# A nanobody on the helices of 3-keto-5-aminohexanoate cleavage protein

The surface this nanobody covers is mostly helical, with small and nonpolar side chains lying among acidic residues and arginines. It belongs to our target, the 3-keto-5-aminohexanoate cleavage protein from Actinomycetes.

Target sequence: MAANQGESGIDDISALLVTRGVGIEACVLSVDDVRAFLRRGGWSRFARLVVEPLEQDPADAIALSTEMEALLATADVGLPELHHGIGTASWTIMRRAVAHGDSIRTGLEDTTVAEDGSVVGSNAELVSAAVSIMRSTAPR

Starting nanobody: QVQLQESGGGLVQAGGSLRLSCAVSGITVRKHVMYWYRQAPGKQRELVAIILTDGDTYYADSAKGRFTISRDNTKNTVYLQMDNLKPEDTAVYYCNAPAGIDDYWGQGTQVTVSS

Every structure and every effect on binding here is a computational prediction, not a measurement. Residues are numbered sequentially along each chain, without an antibody numbering scheme.

At the start, the binder's CDR1 loop lies against target Ala63, Thr66, Glu67 and Ala70. CDR2 reaches target Arg35, Glu67, Leu71 and Thr74, while CDR3 extends from target Thr66 to Thr92, Arg95, Arg96 and Arg140. Each step alters the baseline, meaning the best design so far, and is compared with it.

## CDR3 beside target Thr66 and Arg96

Step 1. What is Pro98Tyr likely to do to binding?

Result: Likely diminish it sharply. Binder Pro98 rests against target Thr66 and makes a backbone hydrogen bond to it. With tyrosine, the nanobody has no reliable placement, so we cannot read new contacts. Proline restricts the backbone, and replacing it may disturb the shape of CDR3. We keep the starting design.

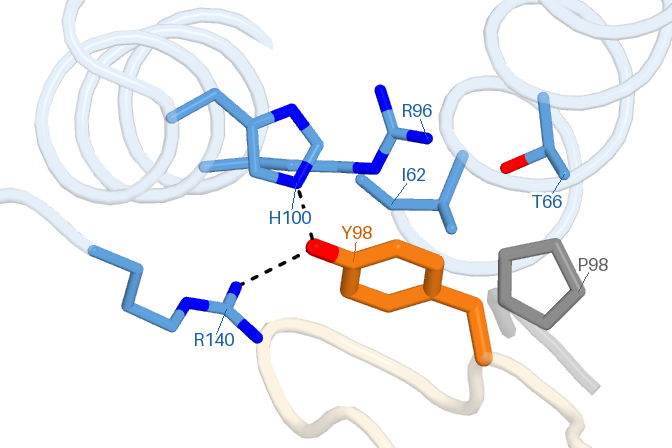
Pro98Tyr, with the old side chain in gray, the new one in orange, and target Ile62, Thr66, Arg96, His100 and Arg140 in blue. Here and below, any dashes link polar atoms that lie close in one sampled model; the text counts only contacts that most of the models share.

Step 2. Is there any binding benefit from Ala99Tyr?

Result: None; it is a predicted liability. Binder Ala99 only grazes target Ile62. The tyrosine finds no lasting partner, and neighboring Pro98 loses its backbone hydrogen bond to target Thr66. The ring may displace the loop while offering nothing in return, so alanine stays.

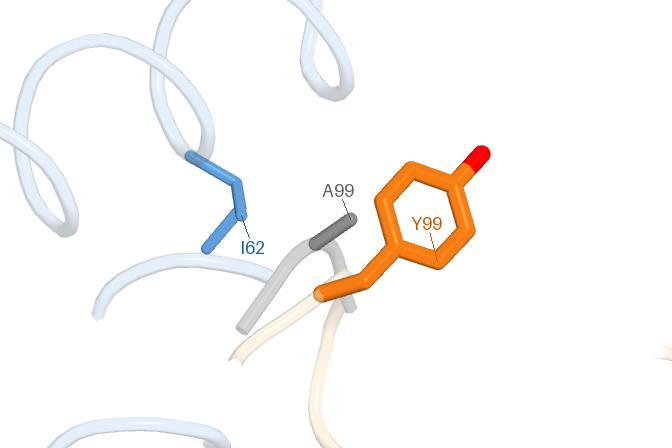
Ala99Tyr beside target Ile62.

Step 3. Pro98Ser: good idea or bad idea for binding?

Result: Bad idea; predicted binding drops steeply. Where proline sits against target Thr66, serine leaves the complex without a dependable arrangement. Since a small replacement fares as poorly as a large one, bulk alone is an unlikely explanation. Proline's ring probably matters, and we retain it.

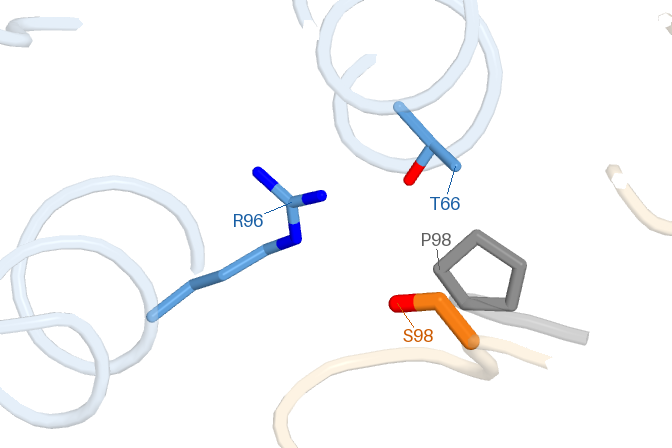
Pro98Ser with target Thr66 and Arg96.

Step 4. Would the Gly100Tyr variant be a stronger or a weaker candidate?

Result: Stronger, by prediction. Binder Gly100 offers only a backbone hydrogen bond to target Arg96. Tyrosine keeps that bond and lies against target Ile62, Thr92 and Arg96, plausibly covering surface that glycine leaves bare.

Next door, binder Ile101 gains contact with target Ala99 and a backbone hydrogen bond to target His100. There are costs: binder Val33 loses touch with target Thr66 and Ala70, and binder Pro98 loses its hydrogen bond. This variant becomes the baseline.

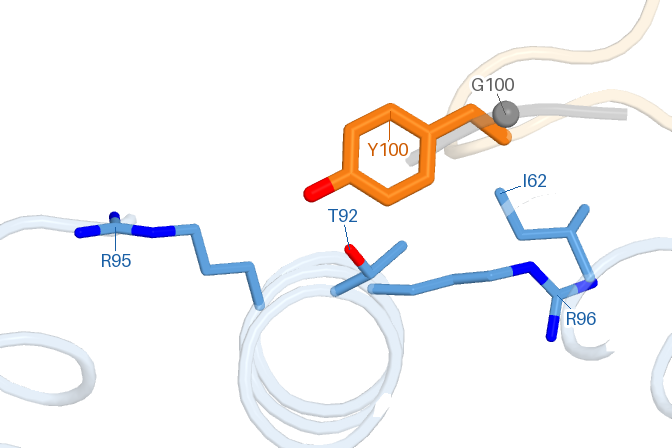
Gly100Tyr among target Ile62, Thr92, Arg95 and Arg96.

## CDR2 and the edge of CDR1

Step 5. How is Asp54Trp likely to affect binding?

Result: It is expected to weaken binding greatly. Binder Asp54, in CDR2, forms a salt bridge with target Arg35. Tryptophan removes the charge and adds much bulk, and no convincing complex emerges. Either change could be responsible. Aspartate stays.

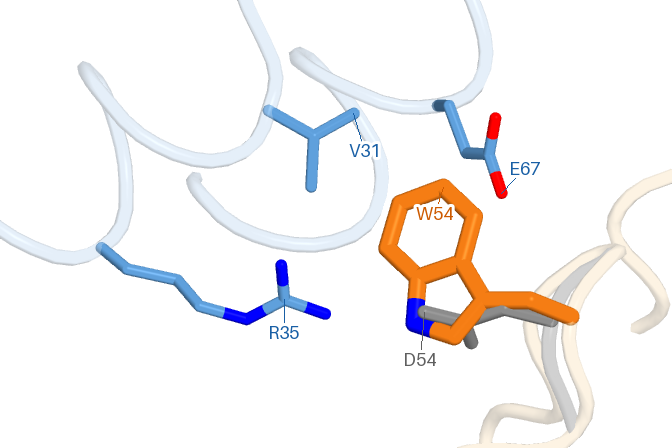
Asp54Trp, laid onto the earlier design's pose, with target Val31, Arg35 and Glu67.

Step 6. Does binding gain anything from Lys31Arg?

Result: No predicted benefit, and no harm. Neither lysine nor arginine at this CDR1 position holds a steady contact with the target here, and the positive charge is conserved. The baseline keeps lysine.

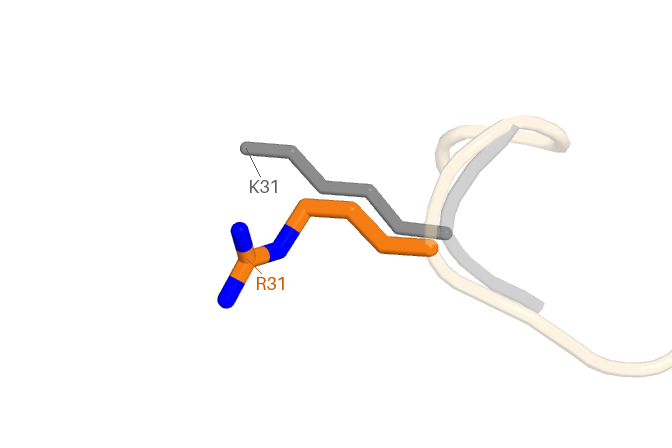
Lys31Arg, with no target residue close enough to draw.

Step 7. Is Leu52Arg a good or a bad idea?

Result: A bad one; computed binding falls a long way. Binder Leu52, in CDR2, makes a nonpolar contact with target Leu71, whereas the arginine variant cannot be placed with confidence. A long, charged side chain probably suits that patch poorly, especially with target Arg35 nearby. Leucine remains.

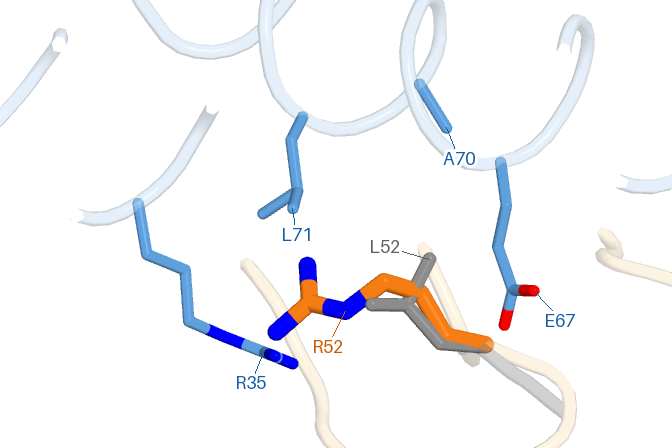
Leu52Arg, laid onto the earlier design's pose, with target Arg35, Glu67, Ala70 and Leu71.

## CDR1 and the middle of CDR3

Step 8. Would Met34Val + Ala99Asp + Tyr100Gly + Ile101Leu make a stronger or a weaker candidate?

Result: Much weaker, the prediction suggests. In the baseline, binder Met34 has no steady target contact and binder Ala99 only brushes the surface. Binder Tyr100 covers target Ile62, Thr92 and Arg96, while binder Ile101 meets target Ala99, His100 and Arg140. The variant has no trustworthy pose. Undoing step 4 may contribute, but we cannot divide the blame, and none of these substitutions is kept.

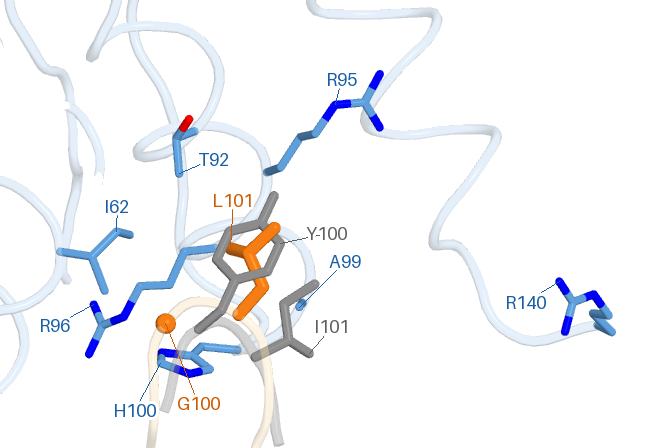
Ile101Leu + Tyr100Gly with target Ile62, Thr92, Arg95, Arg96, Ala99, His100 and Arg140.

## CDR2 over target Ala70, Leu71 and Thr74

Step 9. What should we expect Tyr58Glu to do to binding?

Result: Diminish it severely, by prediction. Binder Tyr58 hydrogen-bonds to target Arg35 and leans on target Leu71 and Thr74. Glutamate might look like a partner for the arginine, yet no settled binding arrangement appears. Perhaps it covers the leucine poorly, or adds too much negative charge near binder Asp54 and Asp56. We keep tyrosine.

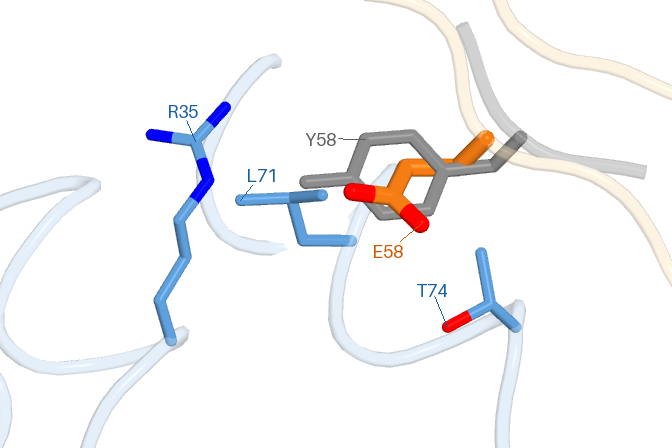
Tyr58Glu near target Arg35, Leu71 and Thr74.

Step 10. Any binding benefit from Ile50Phe?

Result: Yes, a predicted benefit. Binder Ile50 touches only target Ala70, while phenylalanine spreads across Ala70, Leu71 and Thr74. Binder Val33 also regains target Thr66, although binder Tyr58 loses its hydrogen bond to target Arg35. The broad ring seems well matched to this largely nonpolar stretch of helix, and Phe50 joins the baseline.

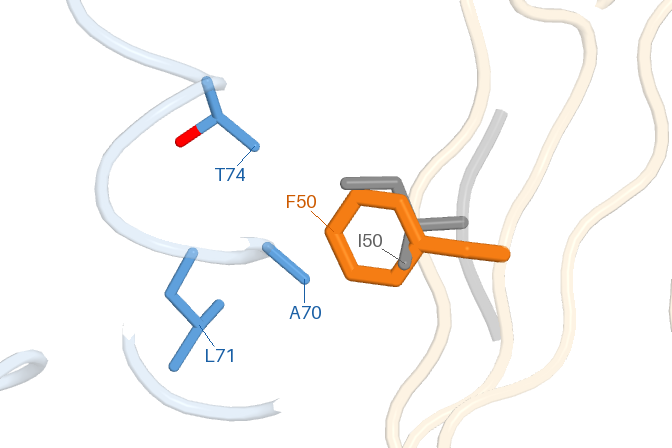
Ile50Phe against target Ala70, Leu71 and Thr74.

Step 11. How about Tyr58Arg: good idea or bad?

Result: Neither, really; modelled binding holds steady. Binder Tyr58 now rests on target Thr74. Arginine contacts target Leu71 instead and brings its positive charge close to target Arg35. Packing by its long side chain may offset the repulsion. The baseline is unchanged.

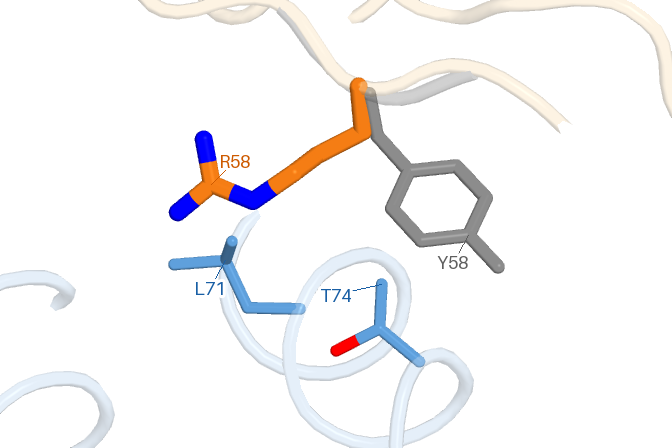
Tyr58Arg with target Leu71 and Thr74.

## The three loops around target Thr66 and Glu67

Step 12. Is His32Ser + Phe50Ile + Pro98Asp + Tyr100Gly a stronger or a weaker candidate?

Result: Far weaker, as modelled. The nanobody shifts on the target. Binder Ser32 loses histidine's faint contact with target Ala63, Ile50 reaches only target Ala70, and Gly100 gives up tyrosine's packing. Also gone are binder Asp54's salt bridge, Val33's contact with target Glu67, and Ile101's with target Ala99.

In exchange, binder Asp98 forms salt bridges with target Arg96 and Arg140, and that last arginine also bonds to binder Asp103 and the Gly100 backbone. These polar gains apparently cannot make up for the losses. The whole set is dropped.

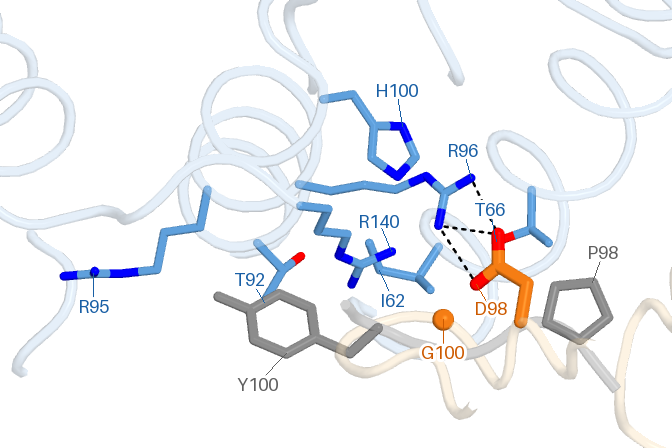
Tyr100Gly + Pro98Asp with target Ile62, Thr66, Thr92, Arg95, Arg96, His100 and Arg140.

Step 13. What is Tyr35Ala likely to do to binding?

Result: Likely nothing; the prediction is about the same. Binder Tyr35, in CDR1, just skims target Thr66 and Ala70, and alanine makes no lasting contact. The ring seems to add little to the interface, but with no gain from removing it, tyrosine stays.

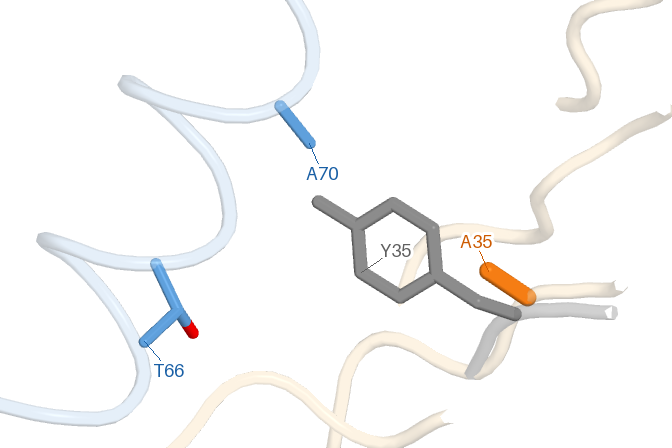
Tyr35Ala beside target Thr66 and Ala70.

Step 14. Is there a benefit from Pro98Asp alone?

Result: None; it is a large predicted liability. Aspartate preserves the contact with target Thr66 and adds a salt bridge to target Arg96. However, binder Tyr100 stops packing against that arginine, binder Ile101 trades target Ala99 and Arg140 for Arg95, and binder Asp54 comes near the like charge of target Glu67. All three replacements for proline fare badly, which suggests that it holds CDR3 in a useful shape. We leave it in place.

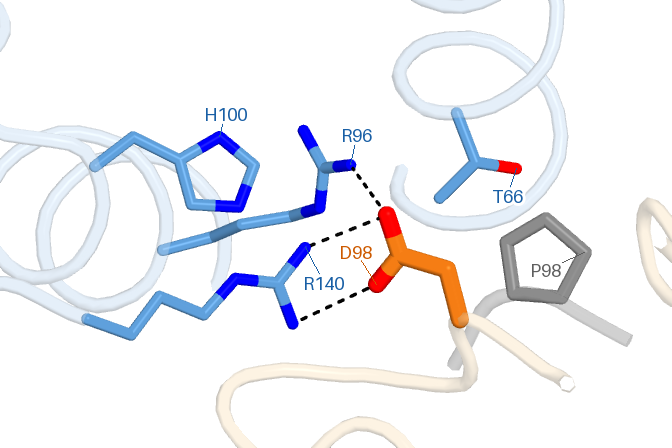
Pro98Asp with target Thr66, Arg96, His100 and Arg140.

Step 15. Phe50Tyr: a good or a bad move for binding?

Result: A bad move; predicted binding drops. Tyrosine hydrogen-bonds to target Thr74 and the backbone of target Ala70 and still lies against both, but loses phenylalanine's contact with target Leu71. A hydroxyl must shed water to enter an interface, and the new bonds may not repay that cost and the lost packing. Phenylalanine stays.

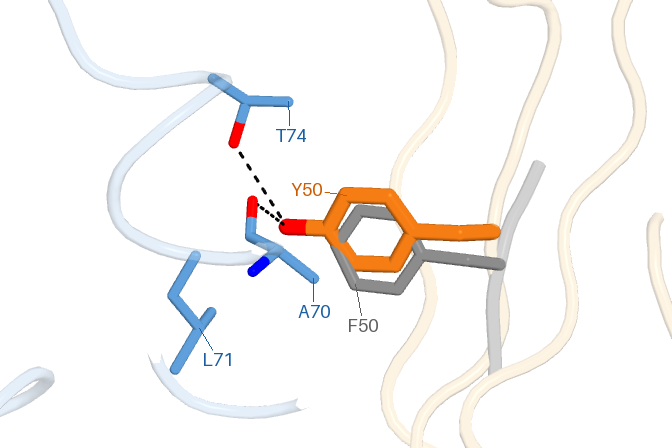
Phe50Tyr against target Ala70, Leu71 and Thr74.

Step 16. Would Val29Ile + Thr53Ser + Tyr58Arg + Tyr100Val be a stronger or a weaker candidate?

Result: Stronger, it seems from the prediction. Binder position 29 has no steady contact before or after. Binder Ser53 keeps threonine's backbone and side-chain hydrogen bonds to target Glu67, without the packing. Binder Arg58 adds target Leu71 to the Thr74 contact, though it sits near target Arg35. Binder Val100 still covers target Ile62 and Thr92 but lets go of Arg96.

Elsewhere, binder Lys31 gains packing and a salt bridge with target Asp60, and binder His32 settles onto target Ala63. A closer fit of CDR1 may explain the gain, but no single substitution can take the credit. All four enter the baseline.

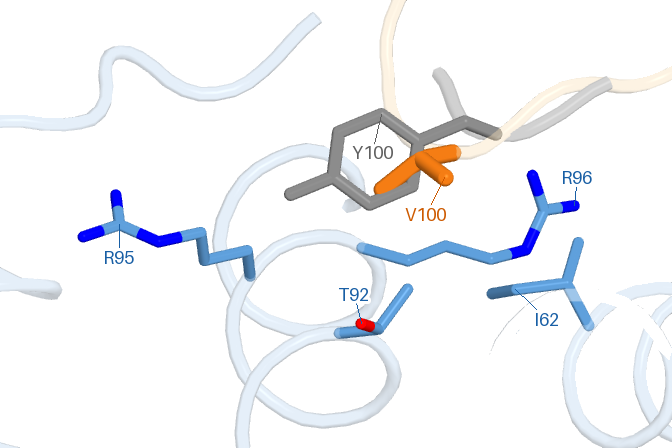
Tyr100Val among target Ile62, Thr92, Arg95 and Arg96.

Step 17. What is the likely effect of Leu52Gly?

Result: A large predicted loss of binding. Binder Leu52 now lies against target Glu67 and Leu71, and without its side chain the nanobody finds no dependable position. Glycine also makes a loop more flexible. Together with Leu52Arg, this points to a need for nonpolar bulk here, and leucine is retained.

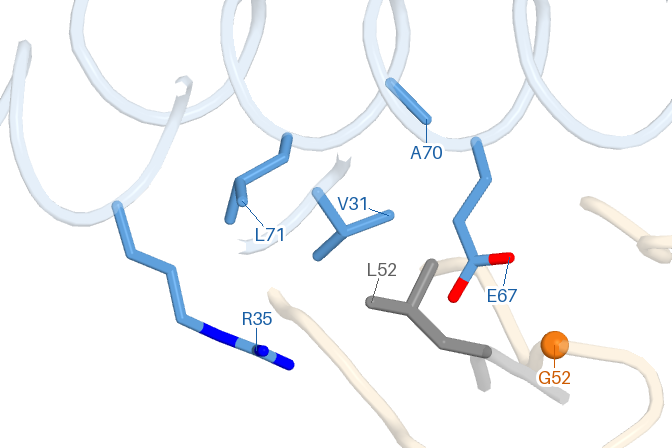
Leu52Gly with target Val31, Arg35, Glu67, Ala70 and Leu71.

## The whole interface

The best design comes from step 16. Relative to the start it carries Val29Ile + Ile50Phe + Thr53Ser + Tyr58Arg + Gly100Val, and it is predicted to bind far better, with a confidently modelled interface.

Final nanobody: QVQLQESGGGLVQAGGSLRLSCAVSGITIRKHVMYWYRQAPGKQRELVAFILSDGDTRYADSAKGRFTISRDNTKNTVYLQMDNLKPEDTAVYYCNAPAVIDDYWGQGTQVTVSS

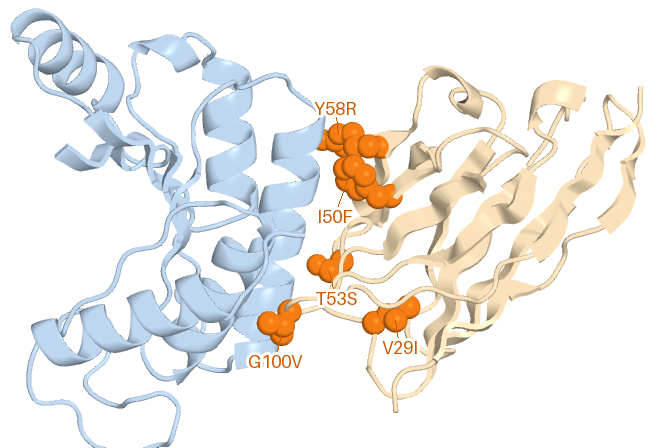
The final complex, with the target in pale blue, the binder in pale orange, and side chains that differ from the start as orange spheres.

So what does this target want from a binder? The predictions favor nonpolar cover for target Ala70, Leu71 and Thr74, supplied by binder Phe50 and Leu52. In CDR3 they favor Pro98 against target Thr66, and a side chain at binder position 100 that covers target Ile62 and Thr92, as tyrosine and valine both do.

Polar partners surround that packing in the best model, though most are not tested individually. Binder Asp54 and Asp56 pair with target Arg35, binder Asp102 with target Arg140, and binder Lys31 with target Asp60. A small hydroxyl-bearing residue at binder position 53 bonds to target Glu67. The binder appears to tolerate arginine at 31, alanine at 35, and either tyrosine or arginine at 58.

The predictions disfavor replacing binder Pro98, even for a new salt bridge. They also weigh against tyrosine at binder positions 50 and 99, arginine or glycine at 52, tryptophan at 54, and glutamate at 58.